Interviewer: The target is a bacterial J domain-containing protein: MINFKQIDEARKLLGLGEDASLEEIKDSYRNLALKYHPDRCKKADKKRCEEMFKKINHAKDVIGNYCVNYRFSFKEPDVKKNTMDRETYEHLKRFYDGWFGDLDL

The starting nanobody, numbered sequentially along its chain, is: QVQLVQSGGGLVQAGGSLRLSCAASVRRFYALELGWYRQAPGKQRELVADIDMIGSTNYADSGKGRFTISRDNAKNTVYLQMNRLKPEDTAVYYCHADLPANPSIEAWGQGTQVTVSS

In silico complex, binder last:
């Protein structure tokens, strides 16, 4: 059973905040893997790079399994919460942009 | 933006000890690689010590066995404990941070003078 502590440690090692998109997770892993890959490790102790590379790959697997097993709801209220947040953002952005330009009162 | 604020430093006699501190204003301190560099007059800035996200350390030969880098993620702070100081340790010391998950993020502290008299 995967617990919160394992996921929390894995996301921290990948440099993620308390939420992230799949693209952010992928990009973070890519950058970390490139930096600590044993063949690309420049001045760091090769042993230290090998240890970090193993941990990063384990963290990727932990987060990947969490994401793959995540159950998305397609029920209207749950979908609306996500679109309402986007709609709210777009509405505020339009209002905000127009406010500074048009509201020279 | 990452801001690094250094404290510590000063004048100390040879054989003495000094602890440098560097506090970071960031949300994800746990994700930073951290280090200490130094620059003596007329010389290039050189690595003194670094510490990665899991606490693994690396030391330059000049300070190995005398210097200890450590991090406190609860306080967003990195330390350099310098023992058995020598006049050749006299330099401006800089803390450094980068984010391996996003390499465009990097910062340097303002520098602090360490002077070791004989």

Designer: Every structure and binding effect here is a computed, presumably reasonable guess rather than a measurement.

Interviewer: The first trial combines R28Y and P100E. Binder R28, in CDR1, hydrogen-bonds to the target's G15 backbone and rests against L16 and G17. Binder P100, in CDR3, lies against target K35 and Y36. What happens to binding?

Designer: It likely goes down, so the start remains the working design. Y28 hydrogen-bonds to target K12, while E100 forms a salt bridge with target K35 and a hydrogen bond with Y36. The binder also docks differently, and neither replacement can be blamed alone.

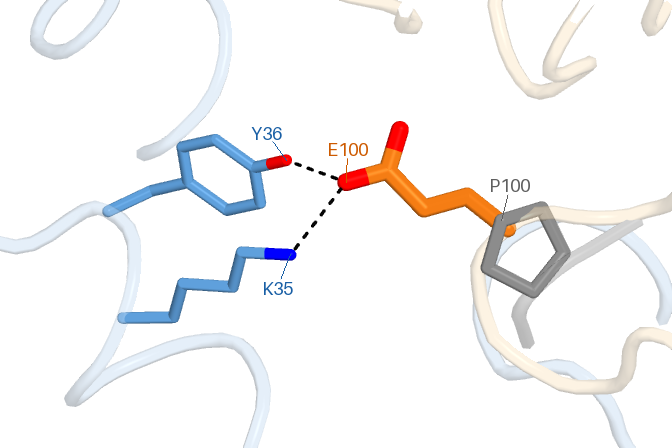
P100E near target K35 and Y36, with the old binder laid onto the new pose, the old side chain gray, the new orange and target residues blue. Dashes in these pictures mark polar contacts in a single prediction; a bond that most other predictions lack is treated as absent in the text.

Interviewer: Next come N58W in CDR2 and N102R in CDR3, where the asparagines only graze target R48 and N31, respectively. Does the binder become less sticky?

Designer: No, it is predicted to become stickier, and both replacements enter the working design. W58 brushes target A44 and R48, and R102 brushes target N31. Elsewhere, binder E33 gains a salt bridge with target K43, while binder A31 leaves target G15. That bridge may explain the gain, but neither replacement earns sole credit.

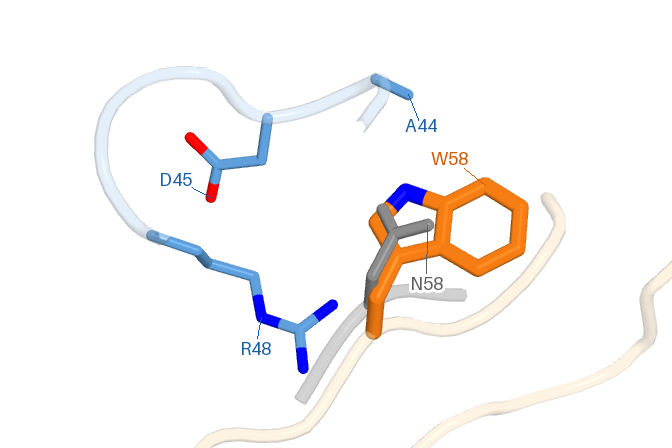
N58W near target A44, D45 and R48.

Interviewer: R28N shortens the side chain lying along the target's G15 to G17 loop. Is binding diminished?

Designer: No, predicted binding is about the same, and R28 stays. Asparagine loses the hydrogen bond and scarcely reaches the loop, which suggests that arginine's contacts add little.

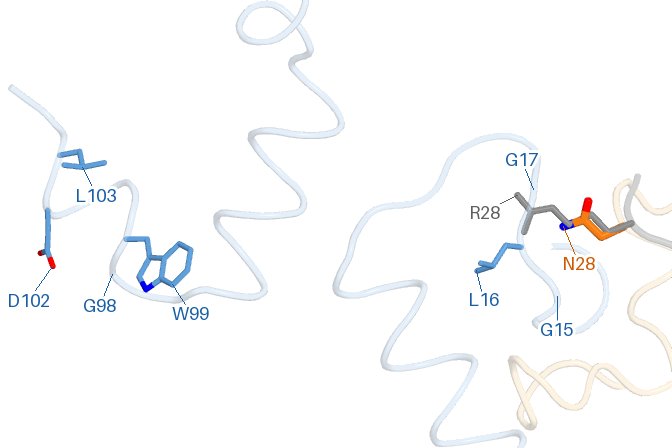
R28N near target G15, L16 and G17.

Interviewer: S56G removes a CDR2 side chain. The serine makes two hydrogen bonds to target R48, one through its backbone. What happens to binding?

Designer: It likely drops sharply, so S56 stays. Only the backbone bond survives, and other contacts shift. The hydroxyl probably helps hold target R48 in place, and glycine may also loosen the binder's loop.

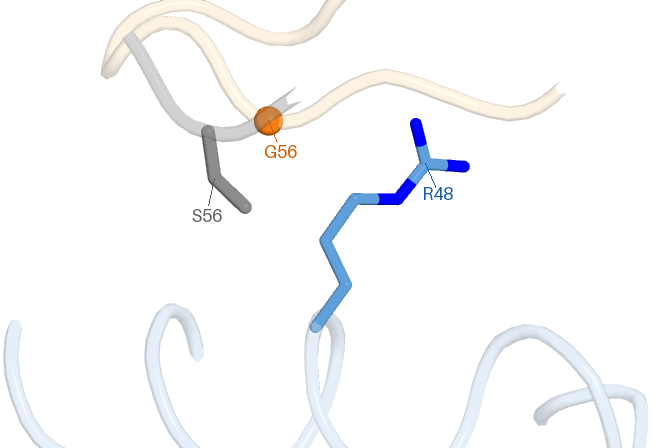
S56G beside target R48.

Interviewer: D50N changes a CDR2 aspartate that forms a salt bridge with the same target arginine. Does the binder become less sticky?

Designer: Yes, far less in the prediction, and D50 is kept. Asparagine has a similar shape but no charge, and hardly contacts target R48. Binder S56 loses both bonds to that arginine, and binder E33 switches to it from target K43. The negative charge seems to organize a whole network.

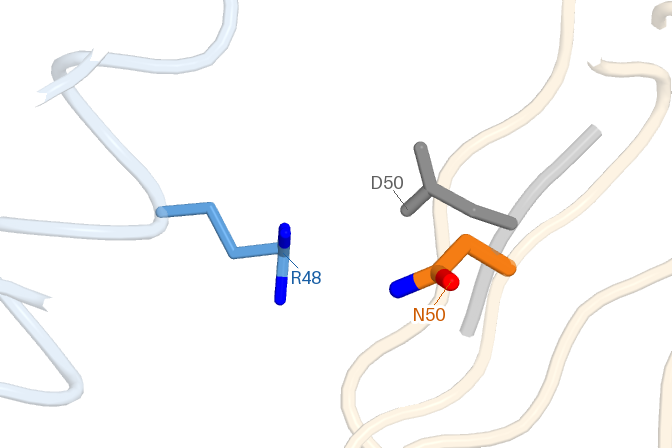
D50N beside target R48.

Interviewer: Binder D52 also pairs with target R48, and sits against target M52. Is binding diminished with D52R?

Designer: Yes, it is predicted to be greatly diminished, so D52 remains. The new arginine finds a salt bridge with target D45 but puts its positive charge beside target R48. Binder S56 loses a hydrogen bond, and binder E33 loses target K43. Repulsion in place of attraction is the likely cause.

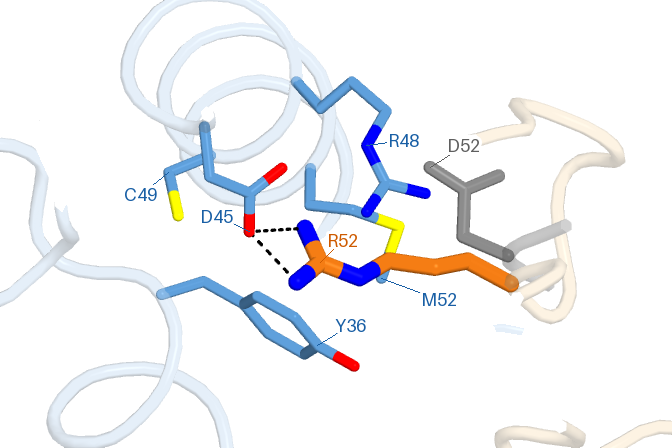
D52R among target Y36, D45, R48 and M52.

Interviewer: P100L replaces the CDR3 proline resting on target K35 and Y36. What happens to binding?

Designer: It likely falls a long way, and proline stays. Leucine still touches target K35 and adds a backbone hydrogen bond to N31, but loses Y36. Proline's ring may both fit this surface and hold the loop in shape, which a flexible hydrophobic chain would not.

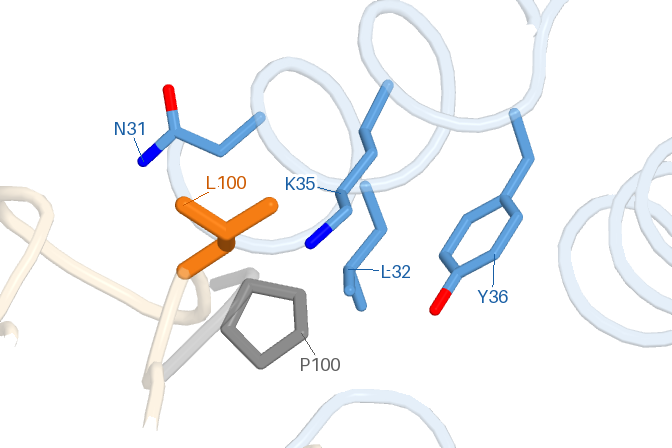
P100L near target N31, L32, K35 and Y36.

Interviewer: R102K alters a CDR3 residue that only skims target N31. Does the binder become less sticky?

Designer: No, it is modelled as about equally sticky, and R102 stays. Lysine skims target N31 too, so either positive side chain appears acceptable here.

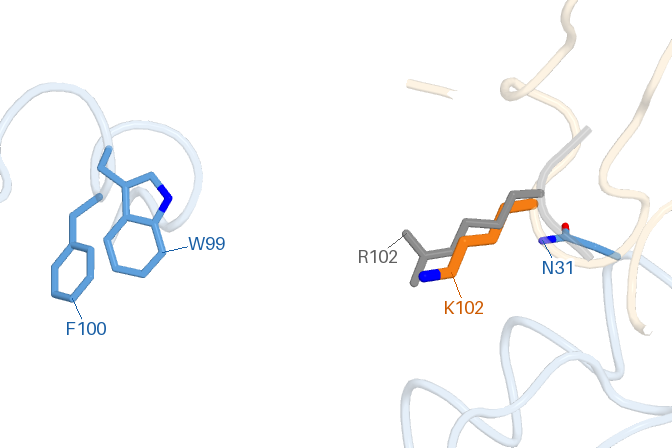
R102K near target N31, W99 and F100.

Interviewer: Binder E33, in CDR1, forms salt bridges with target K35 and K43, and both hydrogen-bonds to and leans on Y36. Is binding diminished with E33T?

Designer: Yes, severely in the prediction, so E33 is retained. The variant cannot be placed reliably on the target, leaving its contacts unknown. Short, neutral threonine presumably cannot stand in for an acid that reaches two lysines.

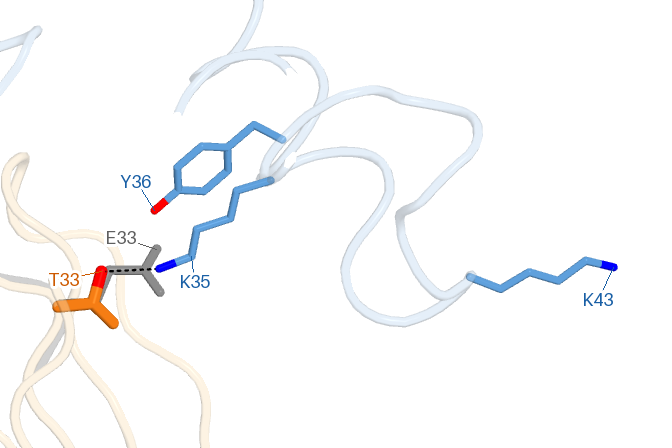
E33T with target K35, Y36 and K43.

Interviewer: R28W puts a large aromatic ring where arginine meets the target's G15 to G17 loop. What happens to binding?

Designer: It likely stays put, and so does the working design. Tryptophan makes no lasting contact with the target, again suggesting that this position contributes little.

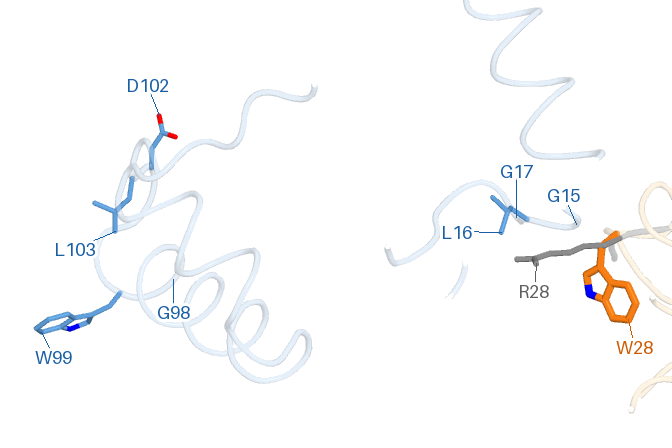
R28W near target G15, L16 and G17.

Interviewer: L99F changes a CDR3 leucine that has no consistent contact with the target. Does the binder become less sticky?

Designer: No, it is expected to become stickier, and F99 joins the working design. Its ring settles against target G15. Glycine leaves the backbone accessible, which probably offers a good resting place for a flat aromatic group.

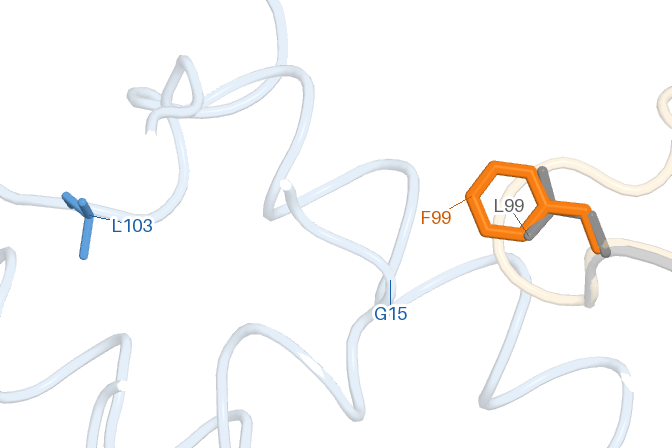
L99F near target G15 and L103.

Interviewer: Now I54F comes with A101S. Binder I54, in CDR2, touches target E51, M52 and K55. Binder A101, in CDR3, touches target S28 and L32, and its backbone hydrogen-bonds to N31. Is binding diminished?

Designer: Yes, predicted binding is much diminished, and neither is kept. S101 preserves alanine's contacts, while F54 trades target E51 for L13. Binder F99 loses target G15, and binder P100 loses target K35. Either added bulk or added polarity could be responsible, and this trial cannot separate them.

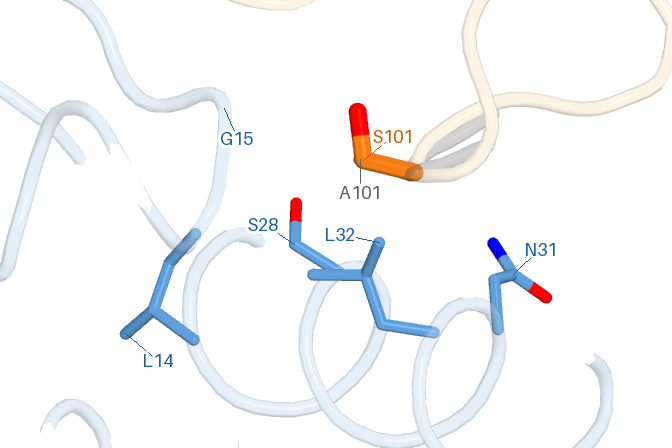
A101S near target S28, N31 and L32.

Interviewer: Suppose I54F, at that same target helix, is paired with P103G, which removes a CDR3 proline lying against target N31. What happens to binding?

Designer: It likely goes down steeply, and the pair is dropped. G103 hardly reaches target N31, and F54 again swaps target E51 for L13. Binder M53 loses target L13, and binder F99 loses target G15. Suspicion falls on the shared phenylalanine, although a more flexible CDR3 could also matter.

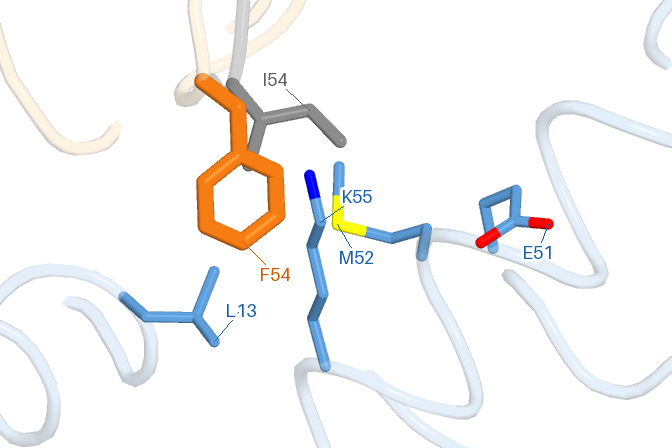
I54F among target L13, E51, M52 and K55.

Interviewer: D98Y replaces the CDR3 aspartate that forms a salt bridge with target K35. Does the binder become less sticky?

Designer: Yes, less sticky by prediction, so D98 stays. Tyrosine lies against target K35 and hydrogen-bonds to it, but binder E33 loses its own bridge to that lysine, and binder F99 comes off target G15. A neutral contact probably cannot repay two lost charge pairs.

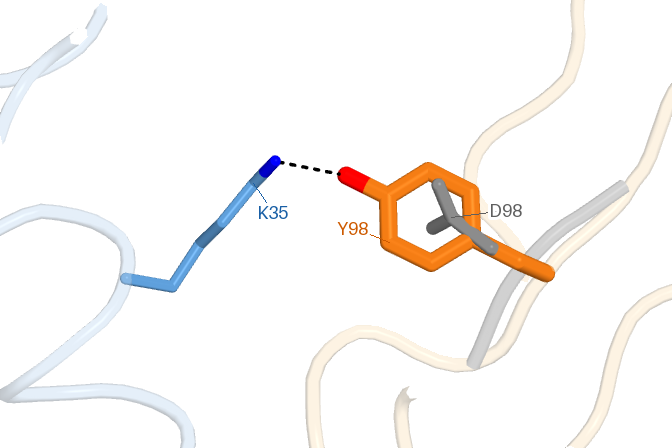
D98Y beside target K35.

Interviewer: Take W58N with D98E. In the working design, W58 rests on target A44, and D98 pairs with target K35. Is binding diminished?

Designer: Yes, computed binding is diminished, and neither is adopted. E98 keeps the salt bridge, while N58 only grazes target D45 and R48. Binder E33 loses the bridge to target K43 that appeared when W58 and R102 arrived. Tryptophan may therefore support that bridge, but the longer acid at 98 could also carry a cost.

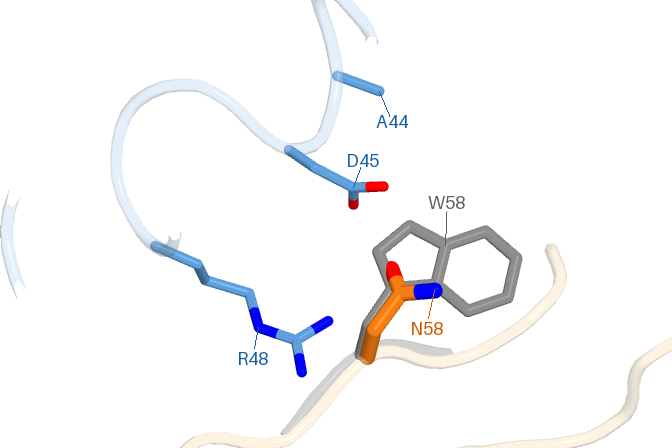
W58N near target A44, D45 and R48.

Interviewer: I54M puts an unbranched side chain where isoleucine meets target E51, M52 and K55. What happens to binding?

Designer: It likely holds about level, and I54 remains. Methionine touches the same residues, presumably because it is similar in size and can bend to fit.

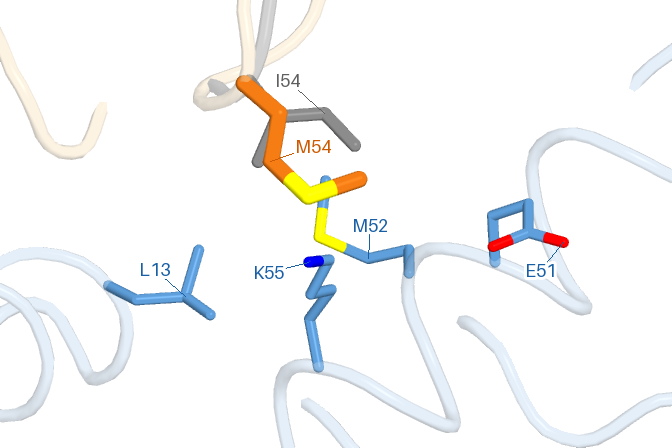
I54M among target L13, E51, M52 and K55.

Interviewer: T57G strips the side chain from a CDR2 residue in only faint contact with target R48. Does the binder become less sticky?

Designer: No, it is predicted to be about as sticky, and T57 stays. Glycine's contact is faint too. Binder S56 loses a hydrogen bond to target R48, while binder W58 settles against that arginine, perhaps making up the loss.

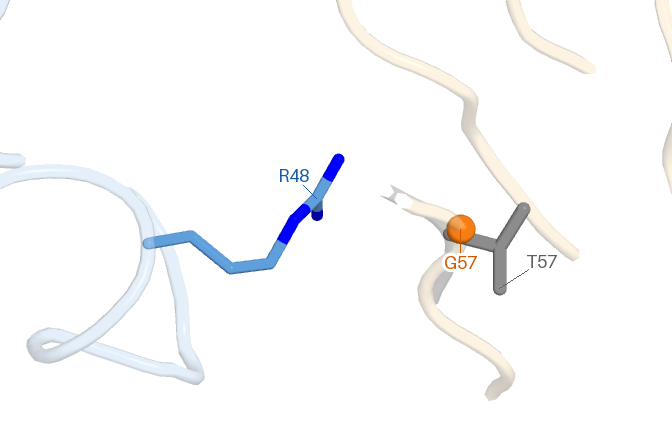
T57G beside target R48.

Interviewer: What about I54F alone, replacing the isoleucine against target E51, M52 and K55? Is binding diminished?

Designer: Yes, greatly diminished in the prediction, so I54 is kept. The ring leaves target E51 for L13, while binder M53 loses that leucine and binder F99 loses target G15. Since methionine is tolerated, the rigid ring's bulk probably disturbs the fit. This replacement could account for both earlier paired losses, so the separate effects of A101S and P103G remain unknown.

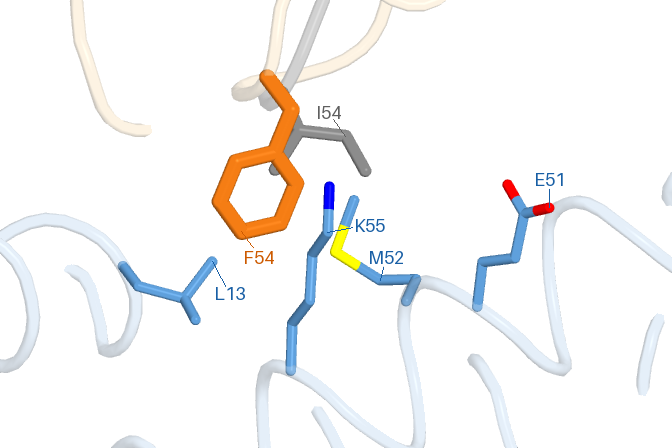
I54F near target L13, E51, M52 and K55.

Interviewer: Which design comes out best overall?

Designer: The one carrying N58W, L99F and N102R, which is predicted to bind far better than the start. Its interface is modelled with confidence and includes a salt bridge from binder R102 to target E24. Its sequence is: QVQLVQSGGGLVQAGGSLRLSCAASVRRFYALELGWYRQAPGKQRELVADIDMIGSTWYADSGKGRFTISRDNAKNTVYLQMNRLKPEDTAVYYCHADFPARPSIEAWGQGTQVTVSS

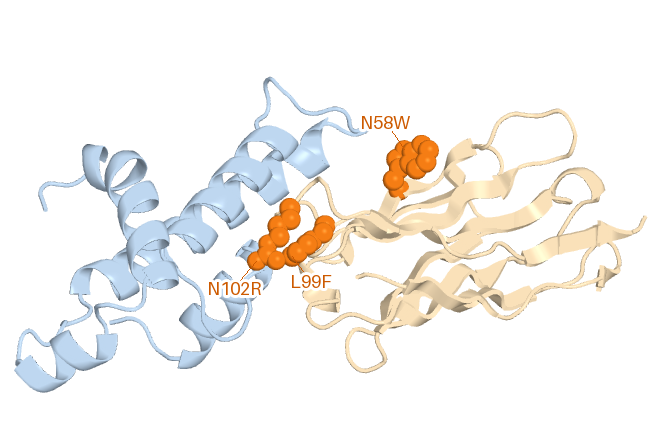
The final complex, with the target pale blue, the binder pale orange and side chains that differ from the start as orange spheres.

Interviewer: What does this target want from a binder?

Designer: The predictions chiefly favor acids facing its positive side chains: binder E33 for target K35 and K43, binder D98 for target K35, and binder D50 and D52, helped by the S56 hydroxyl, for target R48.

Around those charges, they favor a binder with proline at 100, phenylalanine at 99 against target G15, and a medium-sized hydrophobic residue at 54, either isoleucine or methionine. Binder W58 and R102 are favored as a pair, with lysine also tolerated at 102, while positions 28 and 57 appear forgiving.

The changes to avoid, by these predictions, are neutralizing or reversing those acids, putting glycine at 56, giving up the proline at 100, and crowding position 54 with phenylalanine.